# Designing a minibinder for a bacterial pleckstrin homology domain

The binder covers a patch of strands and loops on a bacterial pleckstrin homology domain-containing protein from *Parabacteroides*. This surface combines hydrophobic side chains, a glycine-rich stretch with accessible backbone, and several lysines.

Target sequence: MGNQCFFNRITLEVYFVLQAPMSLKLGDDKLTICKLAGIKEIPFSAIEKIEPYKDYHSDIRLMGNGGFLGYTGLFRNKELGKYTAFVGNYSQAFYIRTKSGKIYVTSSEQREEIIRQIQLKL

Starting design, an 82-residue helical minibinder: EMSYPEQFLEEADRFEENGASPEEVEMLIMFGFEILIDMEDDAEDEDEPFDEDKAREVMEAIARLAGDEDKVDRMWDVLANQ

Computed backbone of the complex, before any changes:
Amino acid sequence: MGNQCFFNRITLEVYFVLQAPMSLKLGDDKLTICKLAGIKEIPFSAIEKIEPYKDYHSDIRLMGNGGFLGYTGLFRNKELGKYTAFVGNYSQAFYIRTKSGKIYVTSSEQREEIIRQIQLKL
Amino acid sequence: EMSYPEQFLEEADRFEENGASPEEVEMLIMFGFEILIDMEDDAEDEDEPFDEDKAREVMEAIARLAGDEDKVDRMWDVLANQ
Repeated sequence: MGNQCFFNRITLEVYFVLQAPMSLKLGDDKLTICKLAGIKEIPFSAIEKIEPYKDYHSDIRLMGNGGFLGYTGLFRNKELGKYTAFVGNYSQAFYIRTKSGKIYVTSSEQREEIIRQIQLKL
Repeated sequence: EMSYPEQFLEEADRFEENGASPEEVEMLIMFGFEILIDMEDDAEDEDEPFDEDKAREVMEAIARLAGDEDKVDRMWDVLANQ
């Protein structure tokens, strides 16, 4: 019913009509980024730090896309350094630094709650 | 069954043949960038060889969709330095 309404055009066109190109799911032990190209899972055990991301207006896009659908790609901030972006709205953004040193920036209308819940489990 | 790079490349061909709205093009470009990022992350995380030929195919299709032929060299420089 919900996920399937059409032929081989269920791919991008249905996604355009029915869903945002990116969303977040908060699980018991991981954060999941649901994207056009599948999912990205970040286990809480891999997270070193998670905080609101506020200093984004001077970021440099190294490789990526940004428009009315959001921002996806590789970006750089003077203080944070290079990061992978899956951002719908930078005013609602937060960053995750993993124990391996990778930095992801994503966003959610539920940013504060997501940060709080994840920090409780670190 | 088809991999995400193959799905993306097939849709890019269809957009070129049939035309697409600006919104559809932006979404497909976003899909392409997600694929490139995942390919690089998978190579690093899984310690697997990075498939340079496939990545370049994806980059070329993104550049055609964006209408900016010079974009391929810039993308390659960024991704190779990751």

All structures and binding effects here are computed, not measured.

The binder's second helix makes most of the contacts. It runs from the target's Phe68–Leu69 loop, past the target's Leu36 and Ala37, to its Lys40 and Lys102. The binder's fourth helix lies against the target's Met63. Each step mutates the running best, initially the starting design, and is compared with it. Mutations always refer to the binder.

## 1. E11R/E26P/V78L

Predicted binding is much weaker, and no reliable pose emerges. The binder's Glu26 hydrogen-bonds to the backbone of the target's Phe68 and Leu69. Proline cannot make those bonds and tends to kink a helix, so it is a likelier cause than the changes near the target's Leu12 and Met63. The starting design stays.

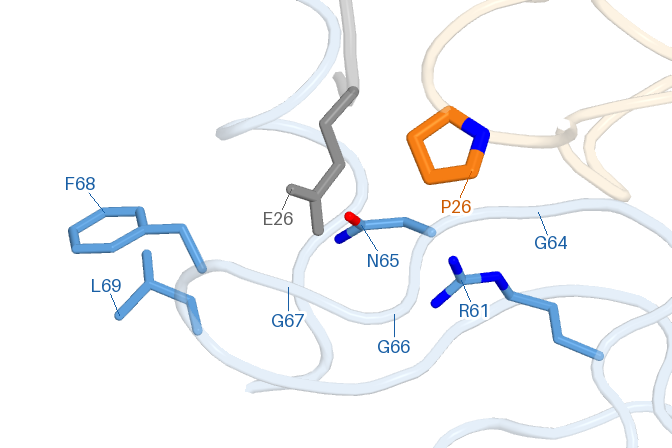
E26P beside the target's Gly67, Phe68 and Leu69, with the old side chain gray, the new one orange and target residues blue. The close-ups each come from a single predicted structure, whose polar contacts are dashed; the text counts only contacts that most of the models share.

## 2. E23Y/L36W/D41I

This set is expected to reduce affinity sharply and is dropped. Isoleucine cannot replace Asp41's salt bridges to the target's Lys40 and Lys102, while the two aromatics add bulk near the target's Phe68 and Met63. With the pose uncertain, these effects cannot be separated.

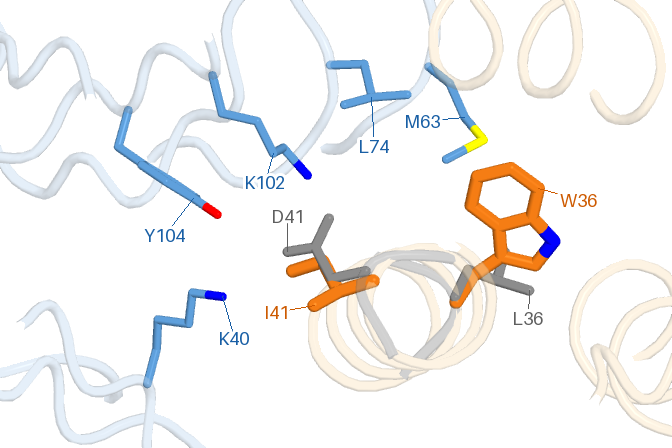
D41I and L36W, overlaid on the earlier pose, with the target's Lys40, Met63 and Lys102.

## 3. E10A/M30I/R56L

The variant is far inferior by the score, with no dependable pose, and is discarded. Of the three original residues, only Met30 steadily touches the target, at Pro21, Leu36, Leu69 and Gly70. Isoleucine is shorter, but losing two charges elsewhere could also affect the binder's fold.

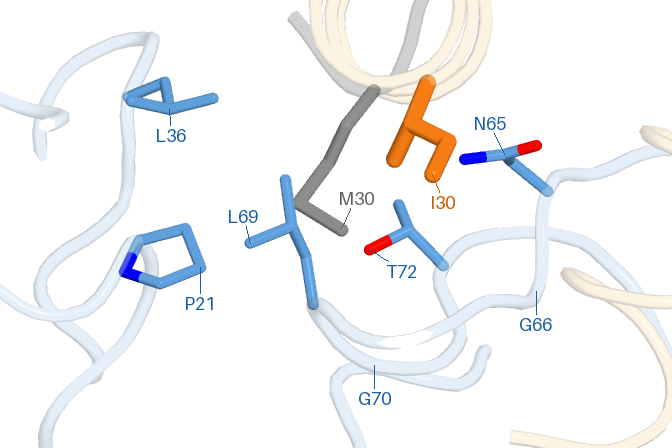
M30I, overlaid on the earlier pose, among the target's Pro21, Leu36 and Leu69.

## 4. E17K/F33Y/D41E

Predicted binding is stronger, and this becomes the running best. Glu41 keeps the salt bridge to the target's Lys40 and, in this model, trades Lys102 for a hydrogen bond and packing with Tyr104. Its extra methylene plausibly supplies the reach. Tyr33 covers the target's Met63, Gly64 and Asn65 as phenylalanine did, and Lys17 lies off the interface. No single mutation can be credited.

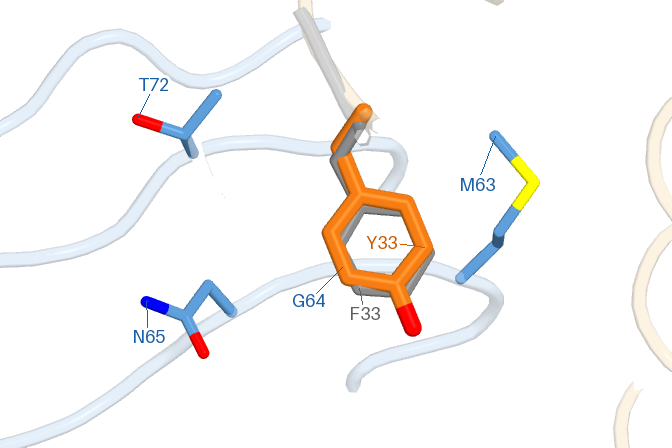
F33Y against the target's Met63, Gly64 and Asn65.

## 5. A20G/M27L/M30I/E44Q

Together these are expected to enhance affinity, and all four are carried forward. Leu27 preserves methionine's contacts with the target's Phe16, Pro21, Leu36 and Leu69. Ile30 gives up Leu69 but still meets the target's Pro21, Leu36, Asn65 and Thr72. Gln44 loses the salt bridge to Lys102, and Gly20 stays clear of the target.

Nearby, the binder's Glu26 gains a hydrogen bond to the target's Asn65. That bond, or the lower flexibility of the two branched side chains, may explain the gain. M30I also appears in step 3, so a mutation cannot be judged from one combination.

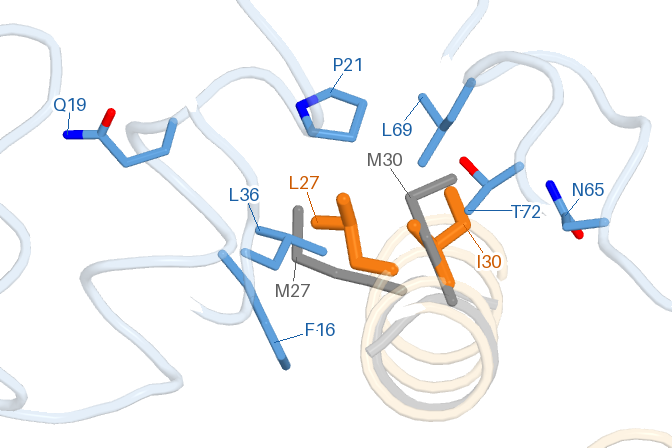
M30I and M27L with the target's Phe16, Pro21, Leu36 and Leu69.

## 6. D38N/M59I/D77N

The result is superior by the score and becomes the running best. Asn38 replaces a salt bridge to the target's Lys35 with hydrogen bonds to that lysine and to the backbone of Ala37. An amide both donates and accepts hydrogen bonds, which may suit this spot.

Ile59 and Asn77 make no lasting target contact. Elsewhere, the binder's Ile29, Ile37 and Glu40 gain contacts with the target's Asn65, Phe86 and Lys102, respectively.

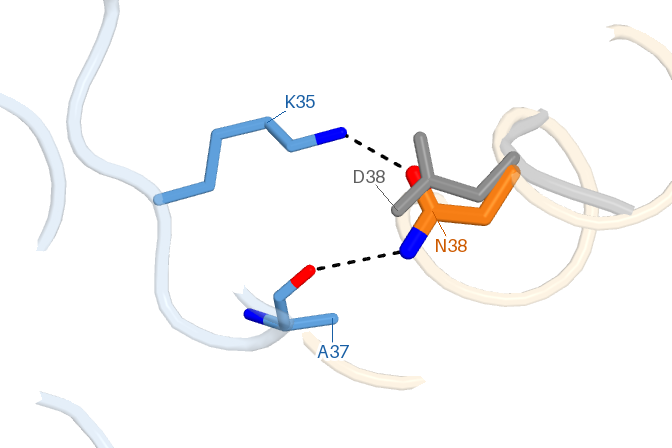
D38N beside the target's Lys35 and Ala37.

## 7. E23V/E34S/R74S

Predicted binding is far weaker, so the running best stands. Val23 still touches the target's Phe68, but Ser34 loses glutamate's hydrogen bonds to the backbone of the target's Leu36 and Ala37. Ser74 loses arginine's bond to the backbone of Leu62. The binder's Tyr4 and Glu26 also release their backbone partners, suggesting a general loosening.

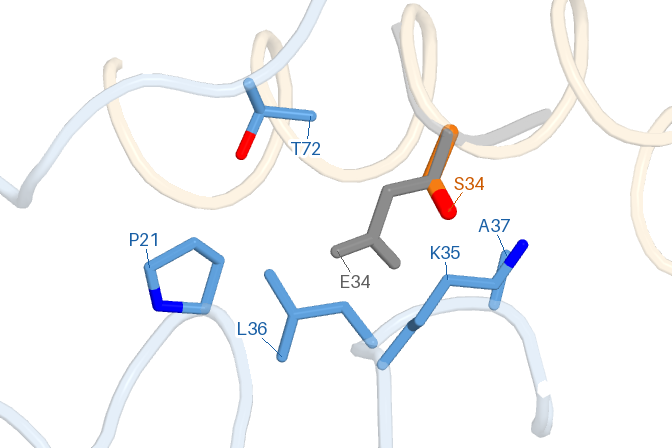
E34S near the target's Lys35, Leu36 and Ala37.

## 8. E26H/F31L/E34F/L79F

A large loss of affinity is expected, and the set is rejected. Both backbone-binding glutamates are replaced, and phenylalanine at 34 has no polar group to take over. The binder's side chains also shrink against the target's Leu36 and Ala37 and grow against Met63. The model finds no convincing pose.

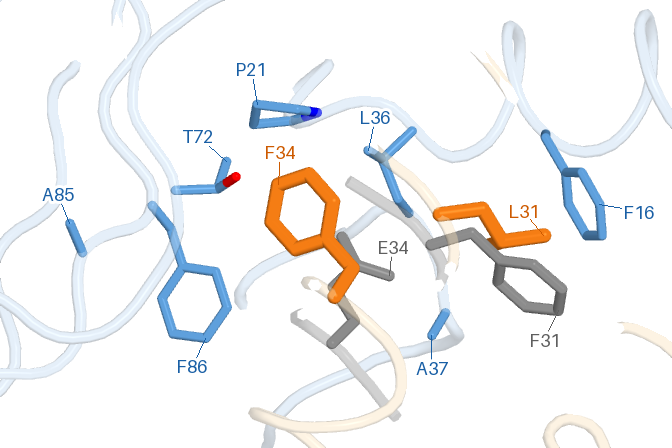
E34F and F31L with the target's Leu36, Ala37 and Thr72.

## 9. E23D/I30V/E41D

These three shortenings are inferior by the score and are not kept. Asp23 only grazes the target's Phe68, and Val30 no longer reaches Thr72. Asp41 retains Lys40, Lys102 and Tyr104, so glutamate's length is not essential for those contacts. The binder shifts, gaining contacts around the target's Arg9, but its Glu26 loses the target's Asn65.

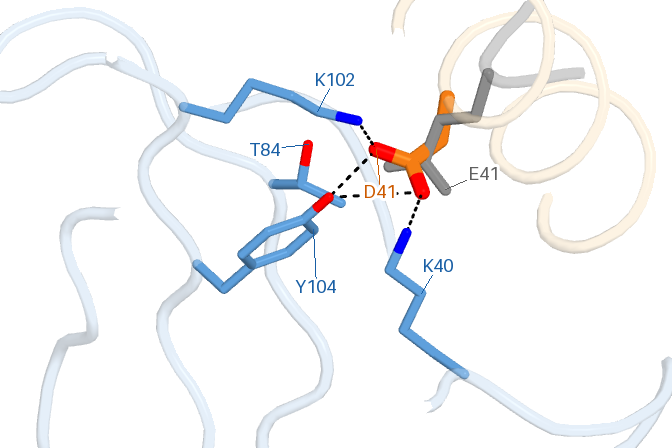
E41D among the target's Lys40, Lys102 and Tyr104.

## 10. E26M/I35V/Q82H

Predicted binding becomes much weaker, the pose is unresolved, and the variant is set aside. Methionine roughly matches glutamate's length but lacks the carboxylate that binds the target's Asn65 and loop backbone. This probably matters more than the peripheral changes beside the target's Ala37 and Leu74.

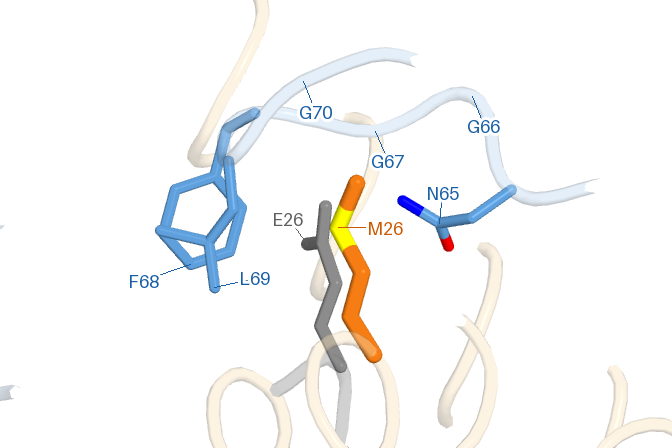
E26M, overlaid on the earlier pose, beside the target's Asn65, Phe68 and Leu69.

## 11. E11F/Y33F/E34S

By the score this variant is greatly inferior, and it is dropped without a trustworthy pose. Phe33 is already tolerated in the starting design, and position 11 touches only the target's Leu12. Suspicion falls on Ser34, which fails to hold the target's backbone in step 7.

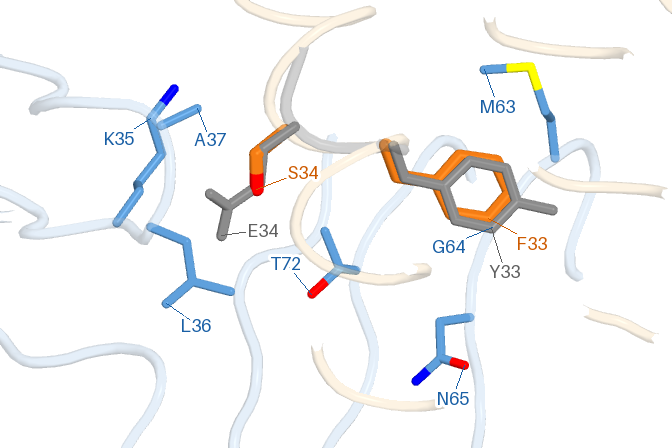
E34S and Y33F, overlaid on the earlier pose, with the target's Leu36, Ala37 and Met63.

## 12. E26D/I37T/E41K

The combination is expected to reduce affinity greatly, leaving the running best unchanged. No clear pose forms. Lys41 would face the target's Lys40 and Lys102, replacing attraction with repulsion. Thr37 offers less hydrophobic surface to the target's Thr84 and Phe86, and Asp26 shortens the reach to the loop.

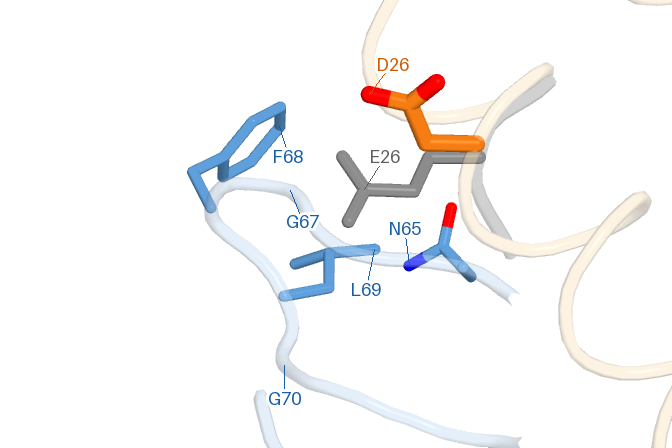
E26D, overlaid on the earlier pose, near the target's Asn65, Phe68 and Leu69.

## 13. Q7N/E24Q/L28F

Predicted binding is much weaker, with no settled pose, and these mutations are discarded. None of the original residues consistently touches the target, so contacts do not explain the loss. The larger Phe28 might disturb the binder's own packing.

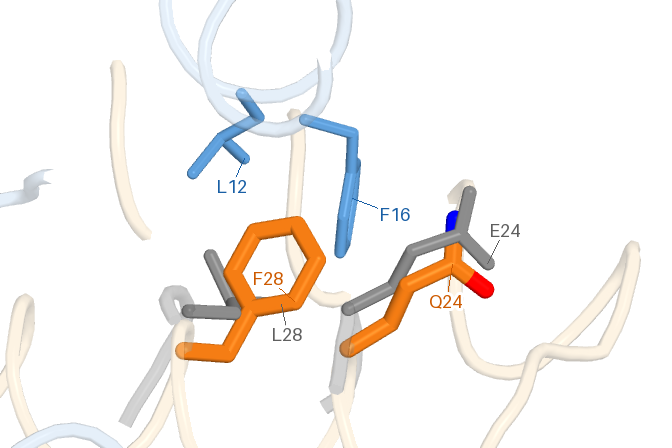
E24Q and L28F, overlaid on the earlier pose, with the target's Leu12 and Phe16.

## 14. E11A/E34D/V78T

This design is far inferior by the score and is not adopted. Ala11 loses the target's Leu12, and Thr78 puts a hydroxyl against the target's hydrophobic Leu62, Met63 and Leu74. Asp34 keeps both backbone hydrogen bonds, but the binder shifts and its Glu26 loses the target's Asn65. A shorter acid may preserve those bonds only by pulling the helix out of place.

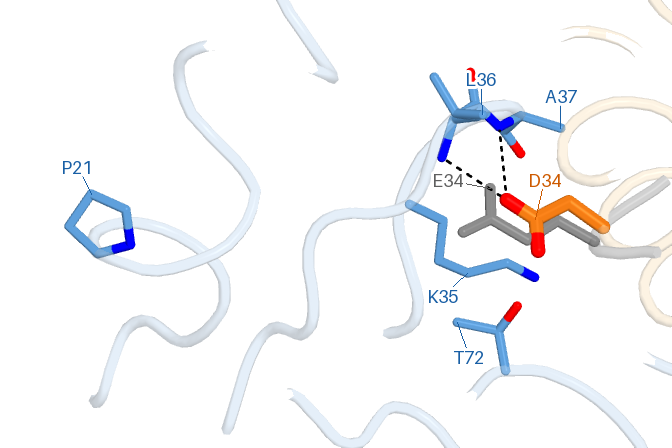
E34D beside the target's Lys35, Leu36 and Ala37.

## 15. E23D/E26D/I35L

Affinity is expected to fall, so the running best remains. Asp26 loses all of glutamate's hydrogen bonds and merely brushes the target's Leu69, suggesting that length matters as well as charge. Asp23 leaves the target's Phe68, and the binder's Tyr4 loses its bond to Gly38. Leu35 makes fuller contact with the target's Ala37, evidently too little to compensate.

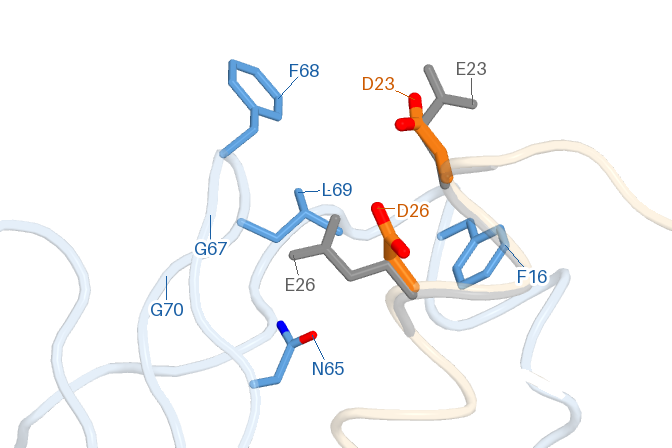
E26D and E23D with the target's Asn65, Phe68 and Leu69.

## 16. L27Y/L28I/Q44R

Much weaker binding is predicted, and the variant, which cannot be placed reliably, is rejected. Tyrosine may be too large for the space Leu27 fills between the target's Pro21 and Leu69. Arg44 would bring positive charge near the target's Lys102, while position 28 has no regular target partner.

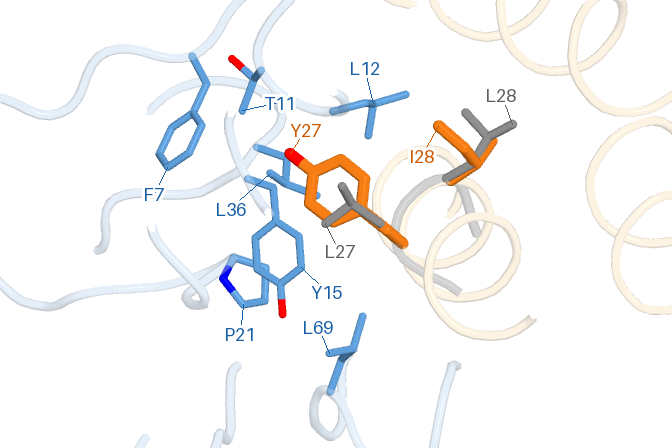
L27Y and L28I, overlaid on the earlier pose, near the target's Leu12, Pro21 and Leu69.

## 17. E24D/L36I/E41R/Q82N

These mutations are expected to reduce affinity steeply and are not retained. The pose is again uncertain. As in step 12, a positive residue replaces Glu41 opposite the target's two lysines, making repulsion a likely cause. The other changes are conservative, two of them beside the target's Met63 and Leu74.

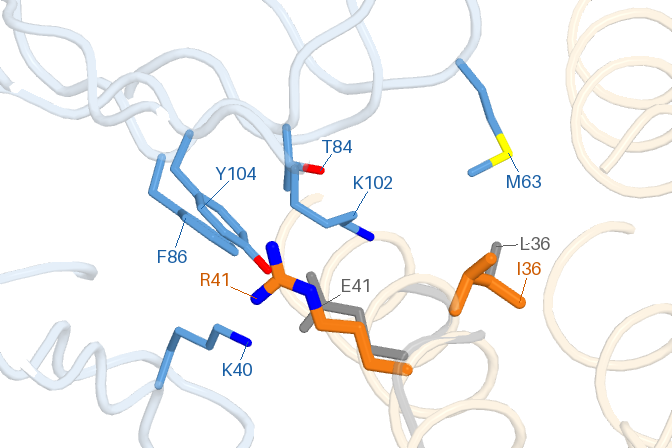
E41R and L36I, overlaid on the earlier pose, with the target's Lys40, Met63 and Lys102.

## 18. E26I/E34M/E41V

Predicted binding is far weaker, no credible pose appears, and the running best holds. Three interface carboxylates become hydrophobic side chains. This presumably leaves the target's backbone groups and lysines without partners, a cost that added nonpolar surface does not repay.

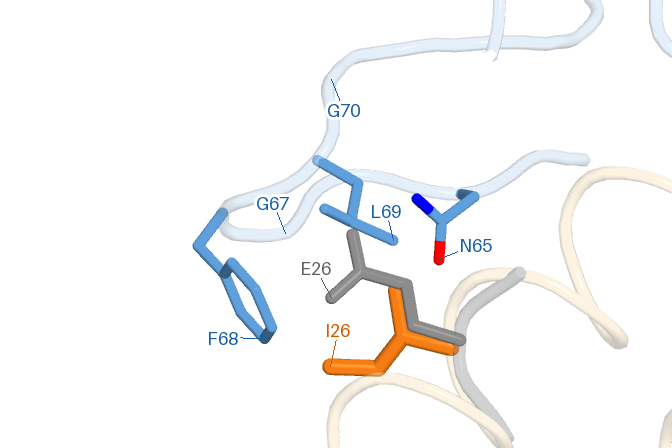
E26I, overlaid on the earlier pose, beside the target's Asn65, Phe68 and Leu69.

## What this target wants from a binder

The best design comes from step 6 and carries the mutations of steps 4, 5 and 6. Its predicted binding is far stronger than the starting design's, and its interface is modelled with confidence.

Final design: EMSYPEQFLEEADRFEKNGGSPEEVELLIIFGYEILINMEEDAQDEDEPFDEDKAREVIEAIARLAGDEDKVDRMWNVLANQ

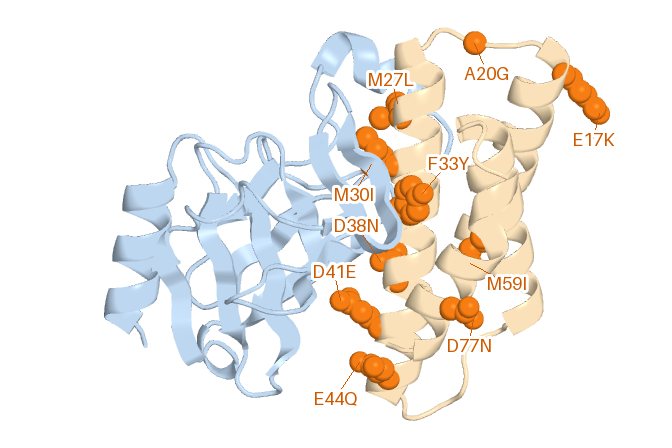
The final complex, with the target pale blue, the binder pale orange and side chains that differ from the start as orange spheres.

The predictions favor three acidic anchors on the binder's second helix. Glu26 binds the target's Asn65 and the backbone of Phe68 and Leu69. Glu34 binds the backbone of the target's Leu36 and Ala37. Glu41 pairs with the target's Lys40, Lys102 and Tyr104. Every variant that replaces Glu26 or Glu34, or removes the acid at 41, fares worse, although each includes other mutations.

Around these anchors, the models favor medium-sized hydrophobic residues at binder positions 27, 30 and 37, aromatics at 31 and 33, and an amide at 38. On the fourth helix, Met75, Val78 and Leu79 cover the target's Met63, while Arg74 bonds to the backbone of Leu62.

The predictions argue against positive charge facing the target's lysines, proline within the binding helix, extra bulk at position 27, and shortening or neutralizing the two glutamates that reach the target's backbone.